# Fitting a minibinder to a bacterial hydroxylase

A phenylalanine on one strand of a bacterial hydroxylase offers its aromatic ring to both helices of a 64-residue minibinder. Around it lie hydrophobic side chains, with charged residues among them. All structures and binding outcomes here are computed, by evaluating modelled interfaces, and none is measured.

The target hydroxylase: MFFAAALPRTLSTPLFNRYQNNETYGFHVDGAVRSHPQNGWMRTDLSATLFLSDPESYDGGELVVNDTFGQHRVKLPAGDLVLYPSSSLHCVTPVTRGVRVASFMWIQSMIRDDKKRAMLFELDNNIQSLKSRYGESEEILSLLNLYHNLLREWSEI

The starting binder: MENFDGKIQIFSKDIRLLEMIKKPLEKSLKKLEKSGKDYKDEIRGVKKAIKKIKRRIKELKKEQ

Folding the sequences together gives this model.
Amino acid sequence: MFFAAALPRTLSTPLFNRYQNNETYGFHVDGAVRSHPQNGWMRTDLSATLFLSDPESYDGGELVVNDTFGQHRVKLPAGDLVLYPSSSLHCVTPVTRGVRVASFMWIQSMIRDDKKRAMLFELDNNIQSLKSRYGESEEILSLLNLYHNLLREWSEI
Amino acid sequence: MENFDGKIQIFSKDIRLLEMIKKPLEKSLKKLEKSGKDYKDEIRGVKKAIKKIKRRIKELKKEQ
Repeated sequence: MFFAAALPRTLSTPLFNRYQNNETYGFHVDGAVRSHPQNGWMRTDLSATLFLSDPESYDGGELVVNDTFGQHRVKLPAGDLVLYPSSSLHCVTPVTRGVRVASFMWIQSMIRDDKKRAMLFELDNNIQSLKSRYGESEEILSLLNLYHNLLREWSEI
Repeated sequence: MENFDGKIQIFSKDIRLLEMIKKPLEKSLKKLEKSGKDYKDEIRGVKKAIKKIKRRIKELKKEQ
């Protein structure tokens, strides 16, 4: 949905885990930085979970991500991916039957700030929509120039 | 981003992200297959994920 919104620069090496026999992981935020073989250190701007078990093959094992007003429960088909801010509290509910296998990775975005990244995504989406609807114009080119200058100003690569 | 209802997204539409994830997953698959250990579930899941990612990238490029 917001795929330019990630603006990914660096991806951590995927890790794997397995939950079974009532195993769980309590509410936490992910670590703010991690080591990277090529860059020394990377920020963890976004967390990604790739589901590797079919949801009907296990009970529980939902990824629960909190926001200010509620919780989002995520249990996706094998092969599907979810992204969420690494600063968000989240947990994995107990796996009471079967085995939950998943892969985890972190993304350093070109844009550290979640709000600035969202603004750039919204601006880009609207520029592309206008271009698709009306074709090229001086005004659309001017907006695209603004987009790139904001990207230059806010990127941290 | 995840900014409308608590910042959760199901990302199946980001071409750049999908391309960036595909290569490390392919590398992981080779390591899992060569390990000689019982990673049957991981291997099956990763194969399915790579297949979905390839299909989705093709679809998204066609929509552009």

That ring, target Phe16, meets Ser28 and Leu32 of the binder's first helix and Glu42 and Val46 of its second. Each round makes substitutions in the binder, starting from the best design so far and comparing the variant with it.

## G45L

Should we expect G45L to leave binding intact, or change it? Change it, for the worse, in the prediction.

Binder Gly45, in the second helix, only grazes target Leu52. Leucine reaches target Phe16 and Val101, but the binder sits differently, which suggests that the original arrangement has no room for it.

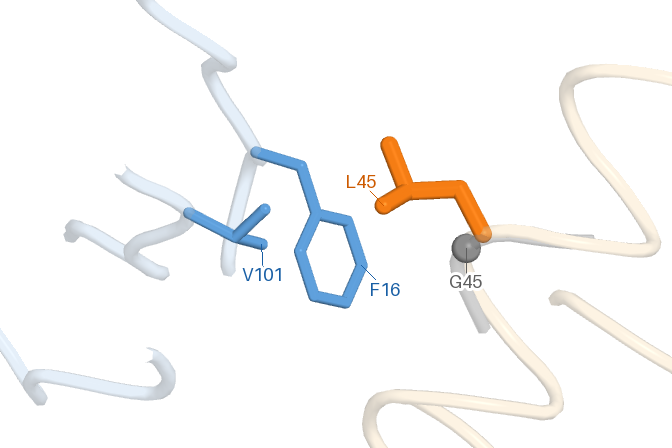
G45L is shown near target Phe16 and Val101, with the old residue gray, the new one orange and the target's residues blue. Here and below, any dashes link polar atoms that lie close in one sampled model; the text goes by what most predictions agree on, which may be fewer bonds.

## D5T

Is the predicted effect of D5T on affinity positive, negative, or null? Roughly null, so it is not kept.

Asp5, in the binder's opening loop, has no lasting contact, and threonine merely brushes target Pro85. The binder shifts and gains contacts elsewhere, with no evident net benefit.

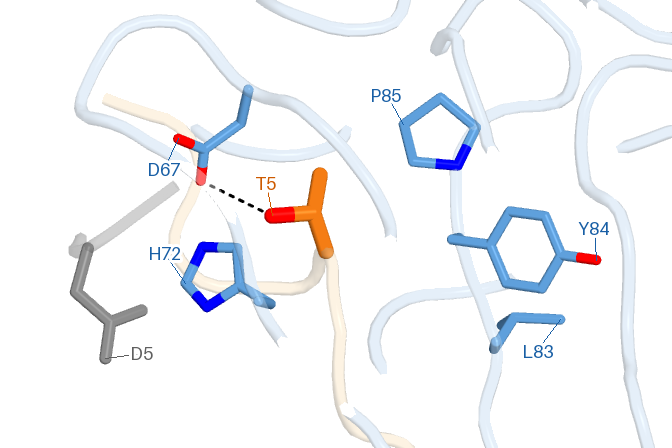
D5T is shown with target Asp67, His72 and Pro85.

## D38L+E42D

Is predicted binding preserved in the D38L+E42D variant? No, it is reduced.

Binder Glu42 lies against target Phe16 and Val101 and forms a salt bridge with Arg18. The shorter aspartate keeps the bridge but loses both hydrophobic partners. In the loop between the binder's helices, Leu38 gives up a faint contact with target Arg18. Lost reach at position 42 is a plausible cause, though neither substitution is tested alone.

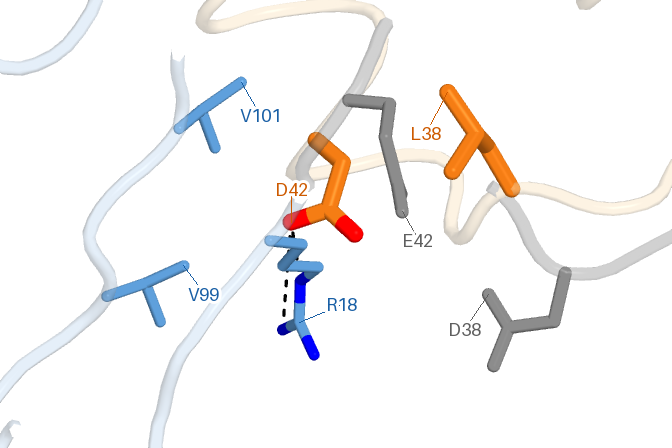
D38L+E42D is shown with target Arg18, Val99 and Val101.

## M20L

Is the M20L variant predicted to bind more strongly or more weakly than the best design so far? Much more weakly.

Met20, in the binder's first helix, rests on target Pro8 and Thr10. Leucine trades Thr10 for Leu11, the binder shifts, and its Ile21 loses target Leu11. Branched leucine may fit poorly where flexible methionine can adapt.

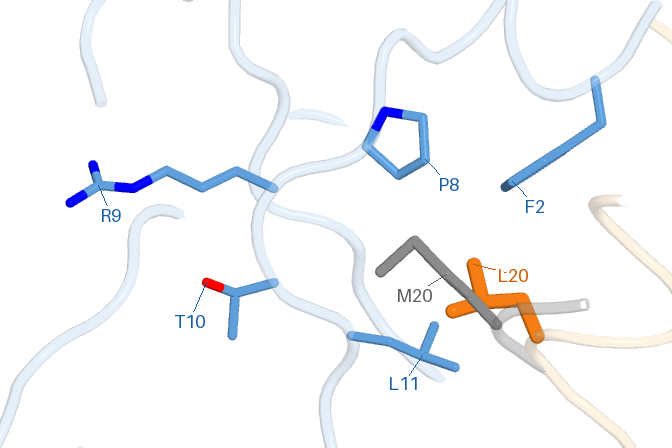
M20L is shown with target Pro8, Thr10 and Leu11.

## S12I

Should we expect S12I to leave binding intact, or change it? Change it, for the better, in the prediction, and Ile12 is carried forward.

Ser12, in the binder's opening loop, has no stable partner. Isoleucine settles against target Leu83, and with a shift binder Ile10 meets target Val82. A hydrophobic side chain probably suits this nonpolar stretch of strand better than a small hydroxyl does.

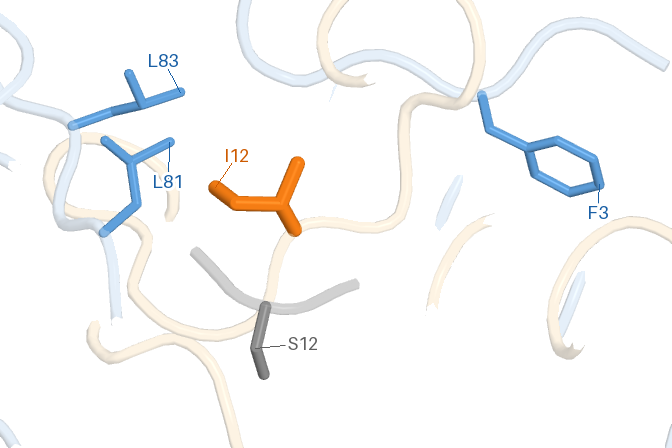
S12I is shown with target Phe3, Leu81 and Leu83.

## K7F+Q9I

Is the computed effect of K7F+Q9I on affinity positive, negative, or null? Negative.

In the same loop, binder Lys7 leans on target Pro85, and binder Gln9 shares a backbone hydrogen bond with target Leu83. Phe7 makes only glancing contacts, and Ile9 loses the bond. Isoleucine has the same backbone groups, so the loop presumably sits differently, through either substitution or both.

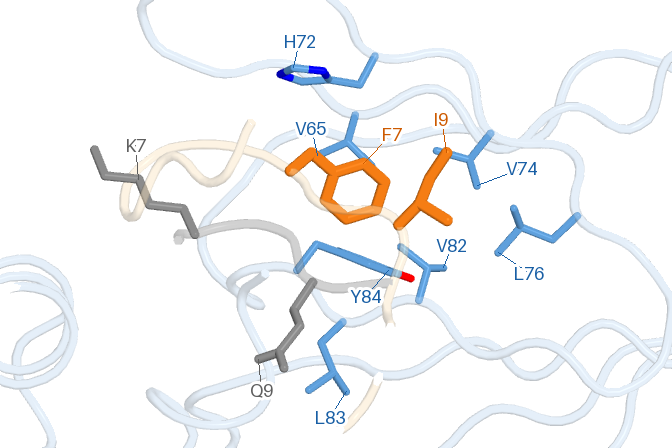
K7F+Q9I is shown with target Val82, Leu83 and Tyr84.

## G45L+V46M

Is modelled binding preserved in the G45L+V46M variant? No, it is greatly reduced.

Binder Met46 keeps valine's partners, target Phe16 and Leu52, while Leu45 reaches target Val101. The binder shifts, and its Ile10, Leu17 and Ile21 lose hydrophobic contacts. Crowding at position 45 would agree with the first round, but methionine's share is unknown.

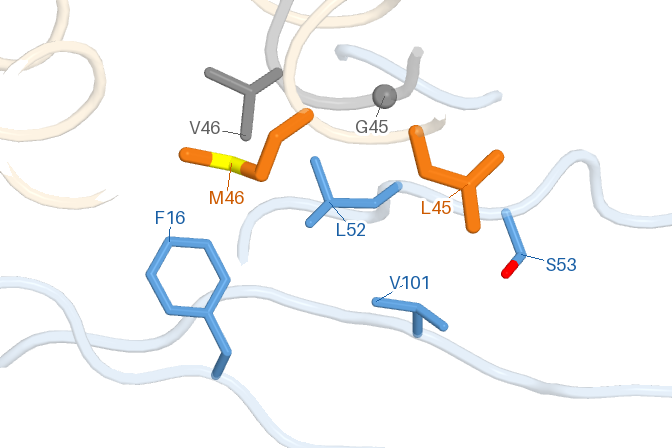
G45L+V46M is shown with target Phe16, Leu52 and Val101.

## D5S

Is the D5S variant a stronger or weaker predicted binder than the best design so far? Neither, it is about on par, and Asp5 stays.

The binder's aspartate now skims target Phe69, and serine has no regular contact. As with threonine, little seems to depend on this side chain.

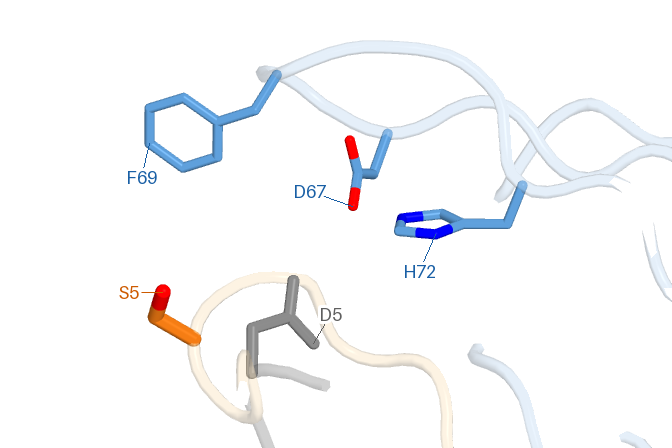
D5S is shown with target Asp67, Phe69 and His72.

## G45E

Should we expect G45E to leave binding intact, or change it? The prediction is a large change for the worse.

Binder Gly45 lightly touches target Leu52 and Gly79. Glutamate only grazes target Phe16, Arg18 and Val101, while the binder moves and its first helix loses contacts. Since leucine also does badly here, size is a likelier problem than charge alone.

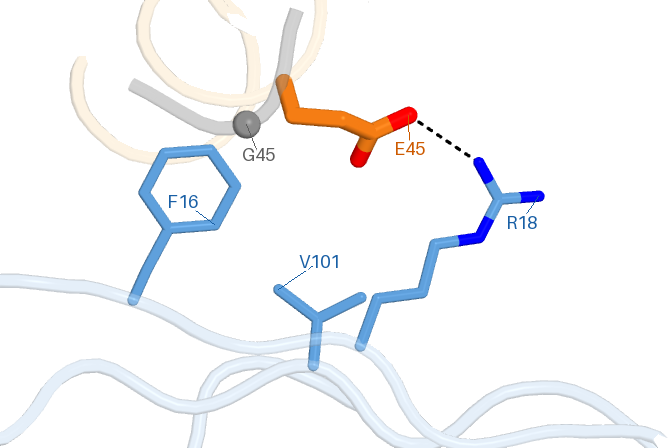
G45E is shown with target Phe16, Arg18 and Val101.

## A49T

Is the predicted effect of A49T on affinity positive, negative, or null? Strongly negative.

Ala49, a helical turn beyond Gly45 in the binder, nestles against target Leu50 and Gly79. Threonine keeps both, but the binder shifts, parting its Leu17 from target Ile107 and its Lys48 from target Ala78. Even a small branch appears too much for this space.

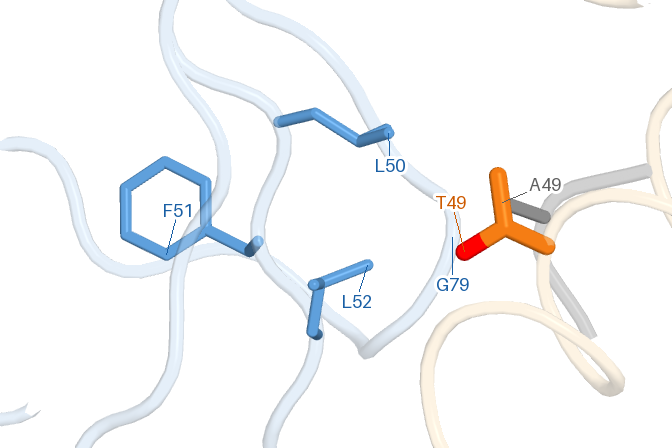
A49T is shown with target Leu50, Leu52 and Gly79.

## I8M+G45V

Is computed binding preserved in the I8M+G45V variant? No, it falls sharply.

Beforehand, Ile8 in the binder's loop contacts target Val65 and His72, and binder Gly45 brushes target Leu52 and Gly79. The variant cannot be placed reliably, so contacts offer no explanation. Bulk at position 45 is a suspect, although Met8 may contribute.

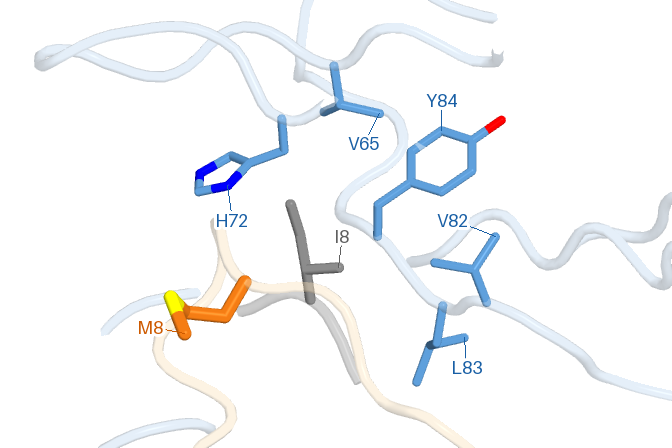
I8M is shown with target Val65, His72 and Val82.

## A49E

Is the A49E variant expected to be a stronger or weaker binder than the best design so far? Far weaker.

No dependable bound arrangement emerges. Glutamate would put bulk and charge where the binder's methyl group meets target Leu50 and Gly79, and the threonine result already suggests that space is tight.

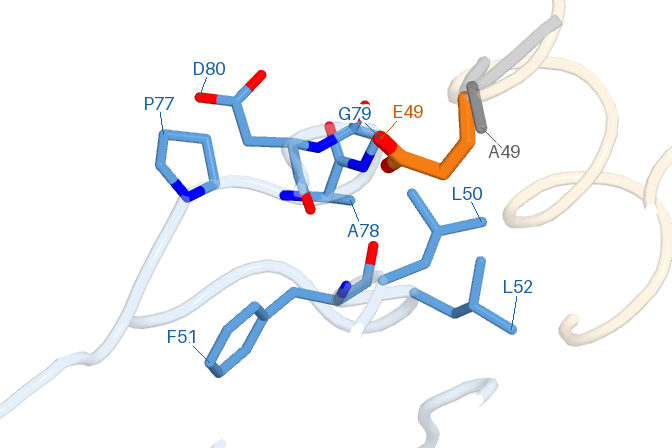
A49E is overlaid on the earlier design's position, near target Leu50, Gly79 and Asp80.

## A49F+K52D

Should we expect A49F+K52D to leave binding intact, or change it? Change it, much for the worse, in the prediction.

Lys52, in the binder's second helix, hydrogen-bonds to the backbone of target Ala78, lies along Gly79 and pairs with Asp80. Aspartate could repel that acid, and phenylalanine could overfill the space at binder position 49. The variant's placement is uncertain, and the two effects cannot be separated.

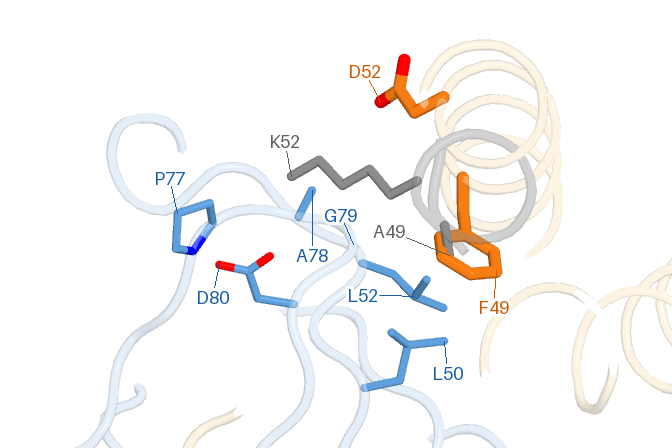
A49F+K52D is shown with target Leu50, Ala78, Gly79 and Asp80.

## I8V+K48I

Is the modelled effect of I8V+K48I on affinity positive, negative, or null? Positive, and both substitutions join Ile12 in the best design so far.

Binder Val8 keeps target His72 but here loses Val65. In the second helix, binder Ile48 retains lysine's contact with target Ala78 and gives up its salt bridge to target Asp54, which binder Arg44 takes over. That handover may allow a more hydrophobic contact at little cost, but the gain belongs to the pair.

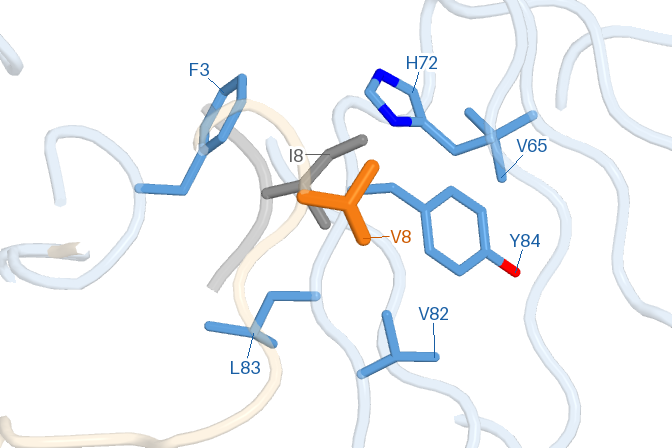
I8V is shown with target Val65, His72 and Val82.

## K52Y

Is predicted binding preserved in the K52Y variant? No, it is severely reduced.

The modelled complex is too uncertain to show new contacts. Tyrosine lacks the charge with which binder Lys52 pairs with target Asp80, and its ring may fit poorly along target Ala78 and Gly79. This single substitution suggests that the lysine matters in itself.

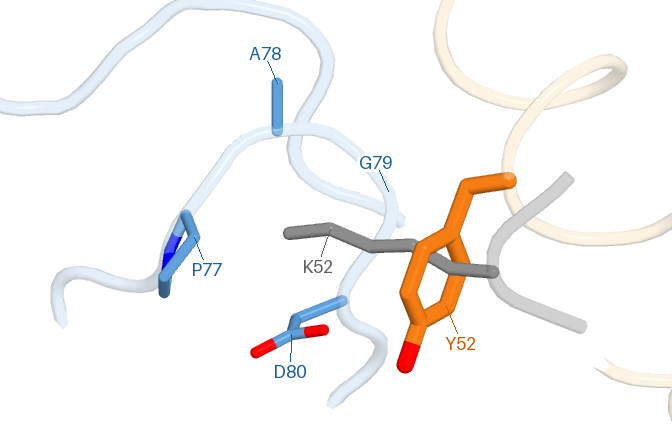
K52Y is shown with target Ala78, Gly79 and Asp80.

## V8L

Is the V8L variant a stronger or weaker predicted binder than the best design so far? Neither, it is about level, so Val8 stays.

In the binder's loop, leucine keeps target His72 and adds Val74 and Val82. The contacts do not explain why this extra packing brings no gain.

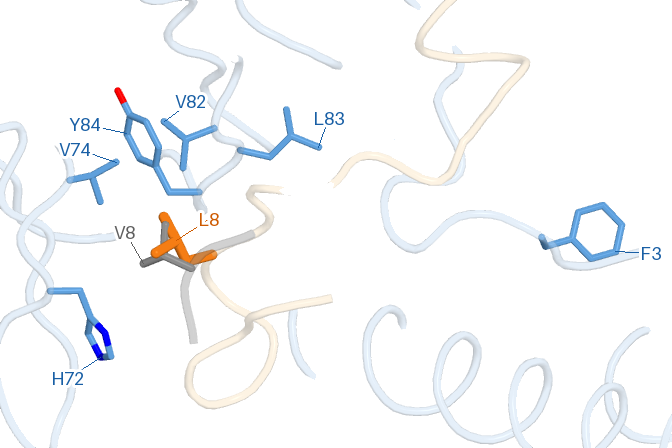
V8L is shown with target His72, Val74 and Val82.

## M1I+D14W

Should we expect M1I+D14W to leave binding intact, or change it? The computed change is large and for the worse.

Binder position 1 has no persistent contact either way. Asp14, just before the binder's first helix, touches target Ala4 and hydrogen-bonds to the backbone of Ala6. Tryptophan meets target Met1 instead, and the binder's loop loses contacts, including the backbone bond to target Leu83. This points toward D14W without isolating it.

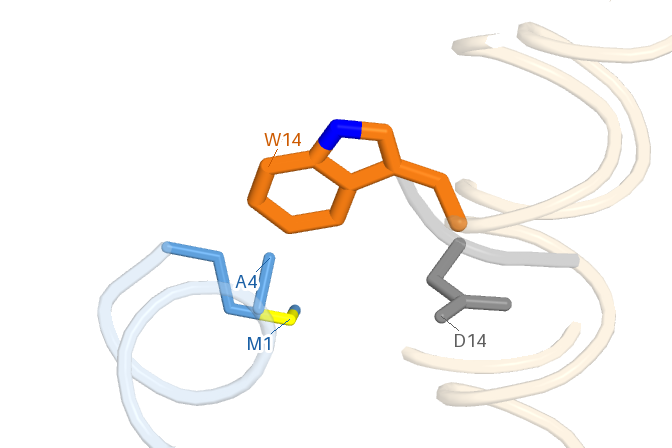
D14W is shown with target Met1 and Ala4.

## P24A

Is the predicted effect of P24A on affinity positive, negative, or null? Positive, and Ala24 is kept.

Both residues sit in the binder's first helix against target Pro14. Binder Met20 gains target Leu11, while binder Ile12 loses target Leu83. That exchange explains little, but alanine restores the backbone hydrogen-bond donor that proline lacks and may make the helix more regular.

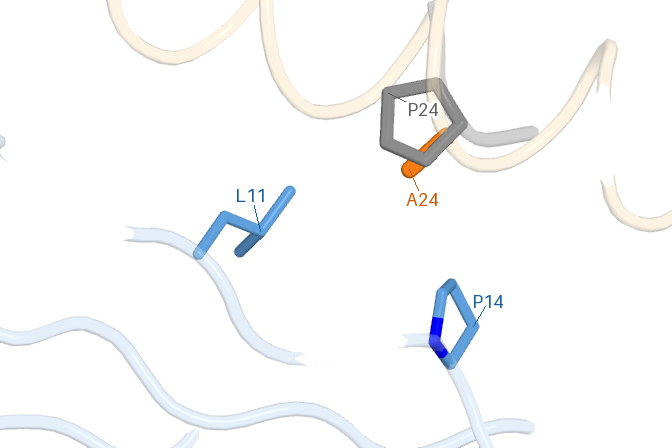
P24A is shown with target Leu11 and Pro14.

## I8V+S12I+P24A+K48I

The best design overall: MENFDGKVQIFIKDIRLLEMIKKALEKSLKKLEKSGKDYKDEIRGVKIAIKKIKRRIKELKKEQ

It is predicted to bind far better than the start, with a confidently modelled interface. Its Ile12 now rests on target Leu81, and its Val8 touches both Val65 and His72 of the target.

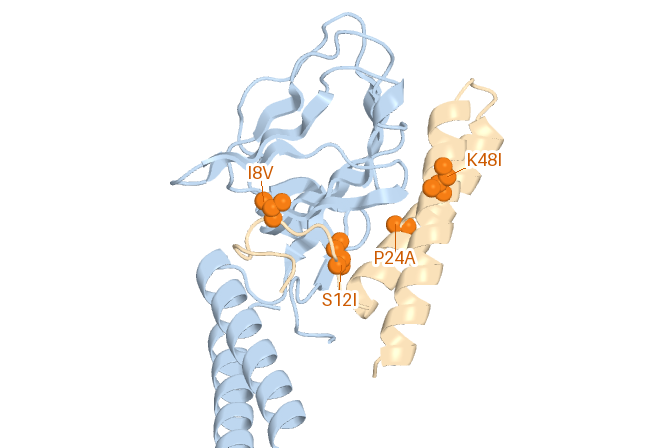
The final complex shows the target in pale blue, the binder in pale orange and the side chains of I8V+S12I+P24A+K48I as orange spheres.

## What this target wants

The predictions favor a second helix that lies close to the target, with Gly45 and Ala49 facing target Leu50, Leu52 and Gly79. Around them, binder Val46 and the long Glu42 cover target Phe16. Charges pair up as well: binder Asp41 and Glu42 with target Arg18, binder Arg44 with target Asp54, and binder Lys52 with target Asp80.

In the binder's first helix, they favor flexible methionine at 20 and alanine at 24, alongside hydrophobic Leu17 and Ile21. In its opening loop, they favor isoleucine at 12 and an intact backbone bond from position 9 to target Leu83. Val8 and Ile48 are favored together, leucine serves about equally at 8, and position 5 tolerates small polar alternatives.

They weigh against enlarging binder positions 45 or 49, putting leucine at 20 or replacing Lys52. Less certainly, since these changes come only in pairs, they also disfavor shortening Glu42 or putting a bulky ring at 14.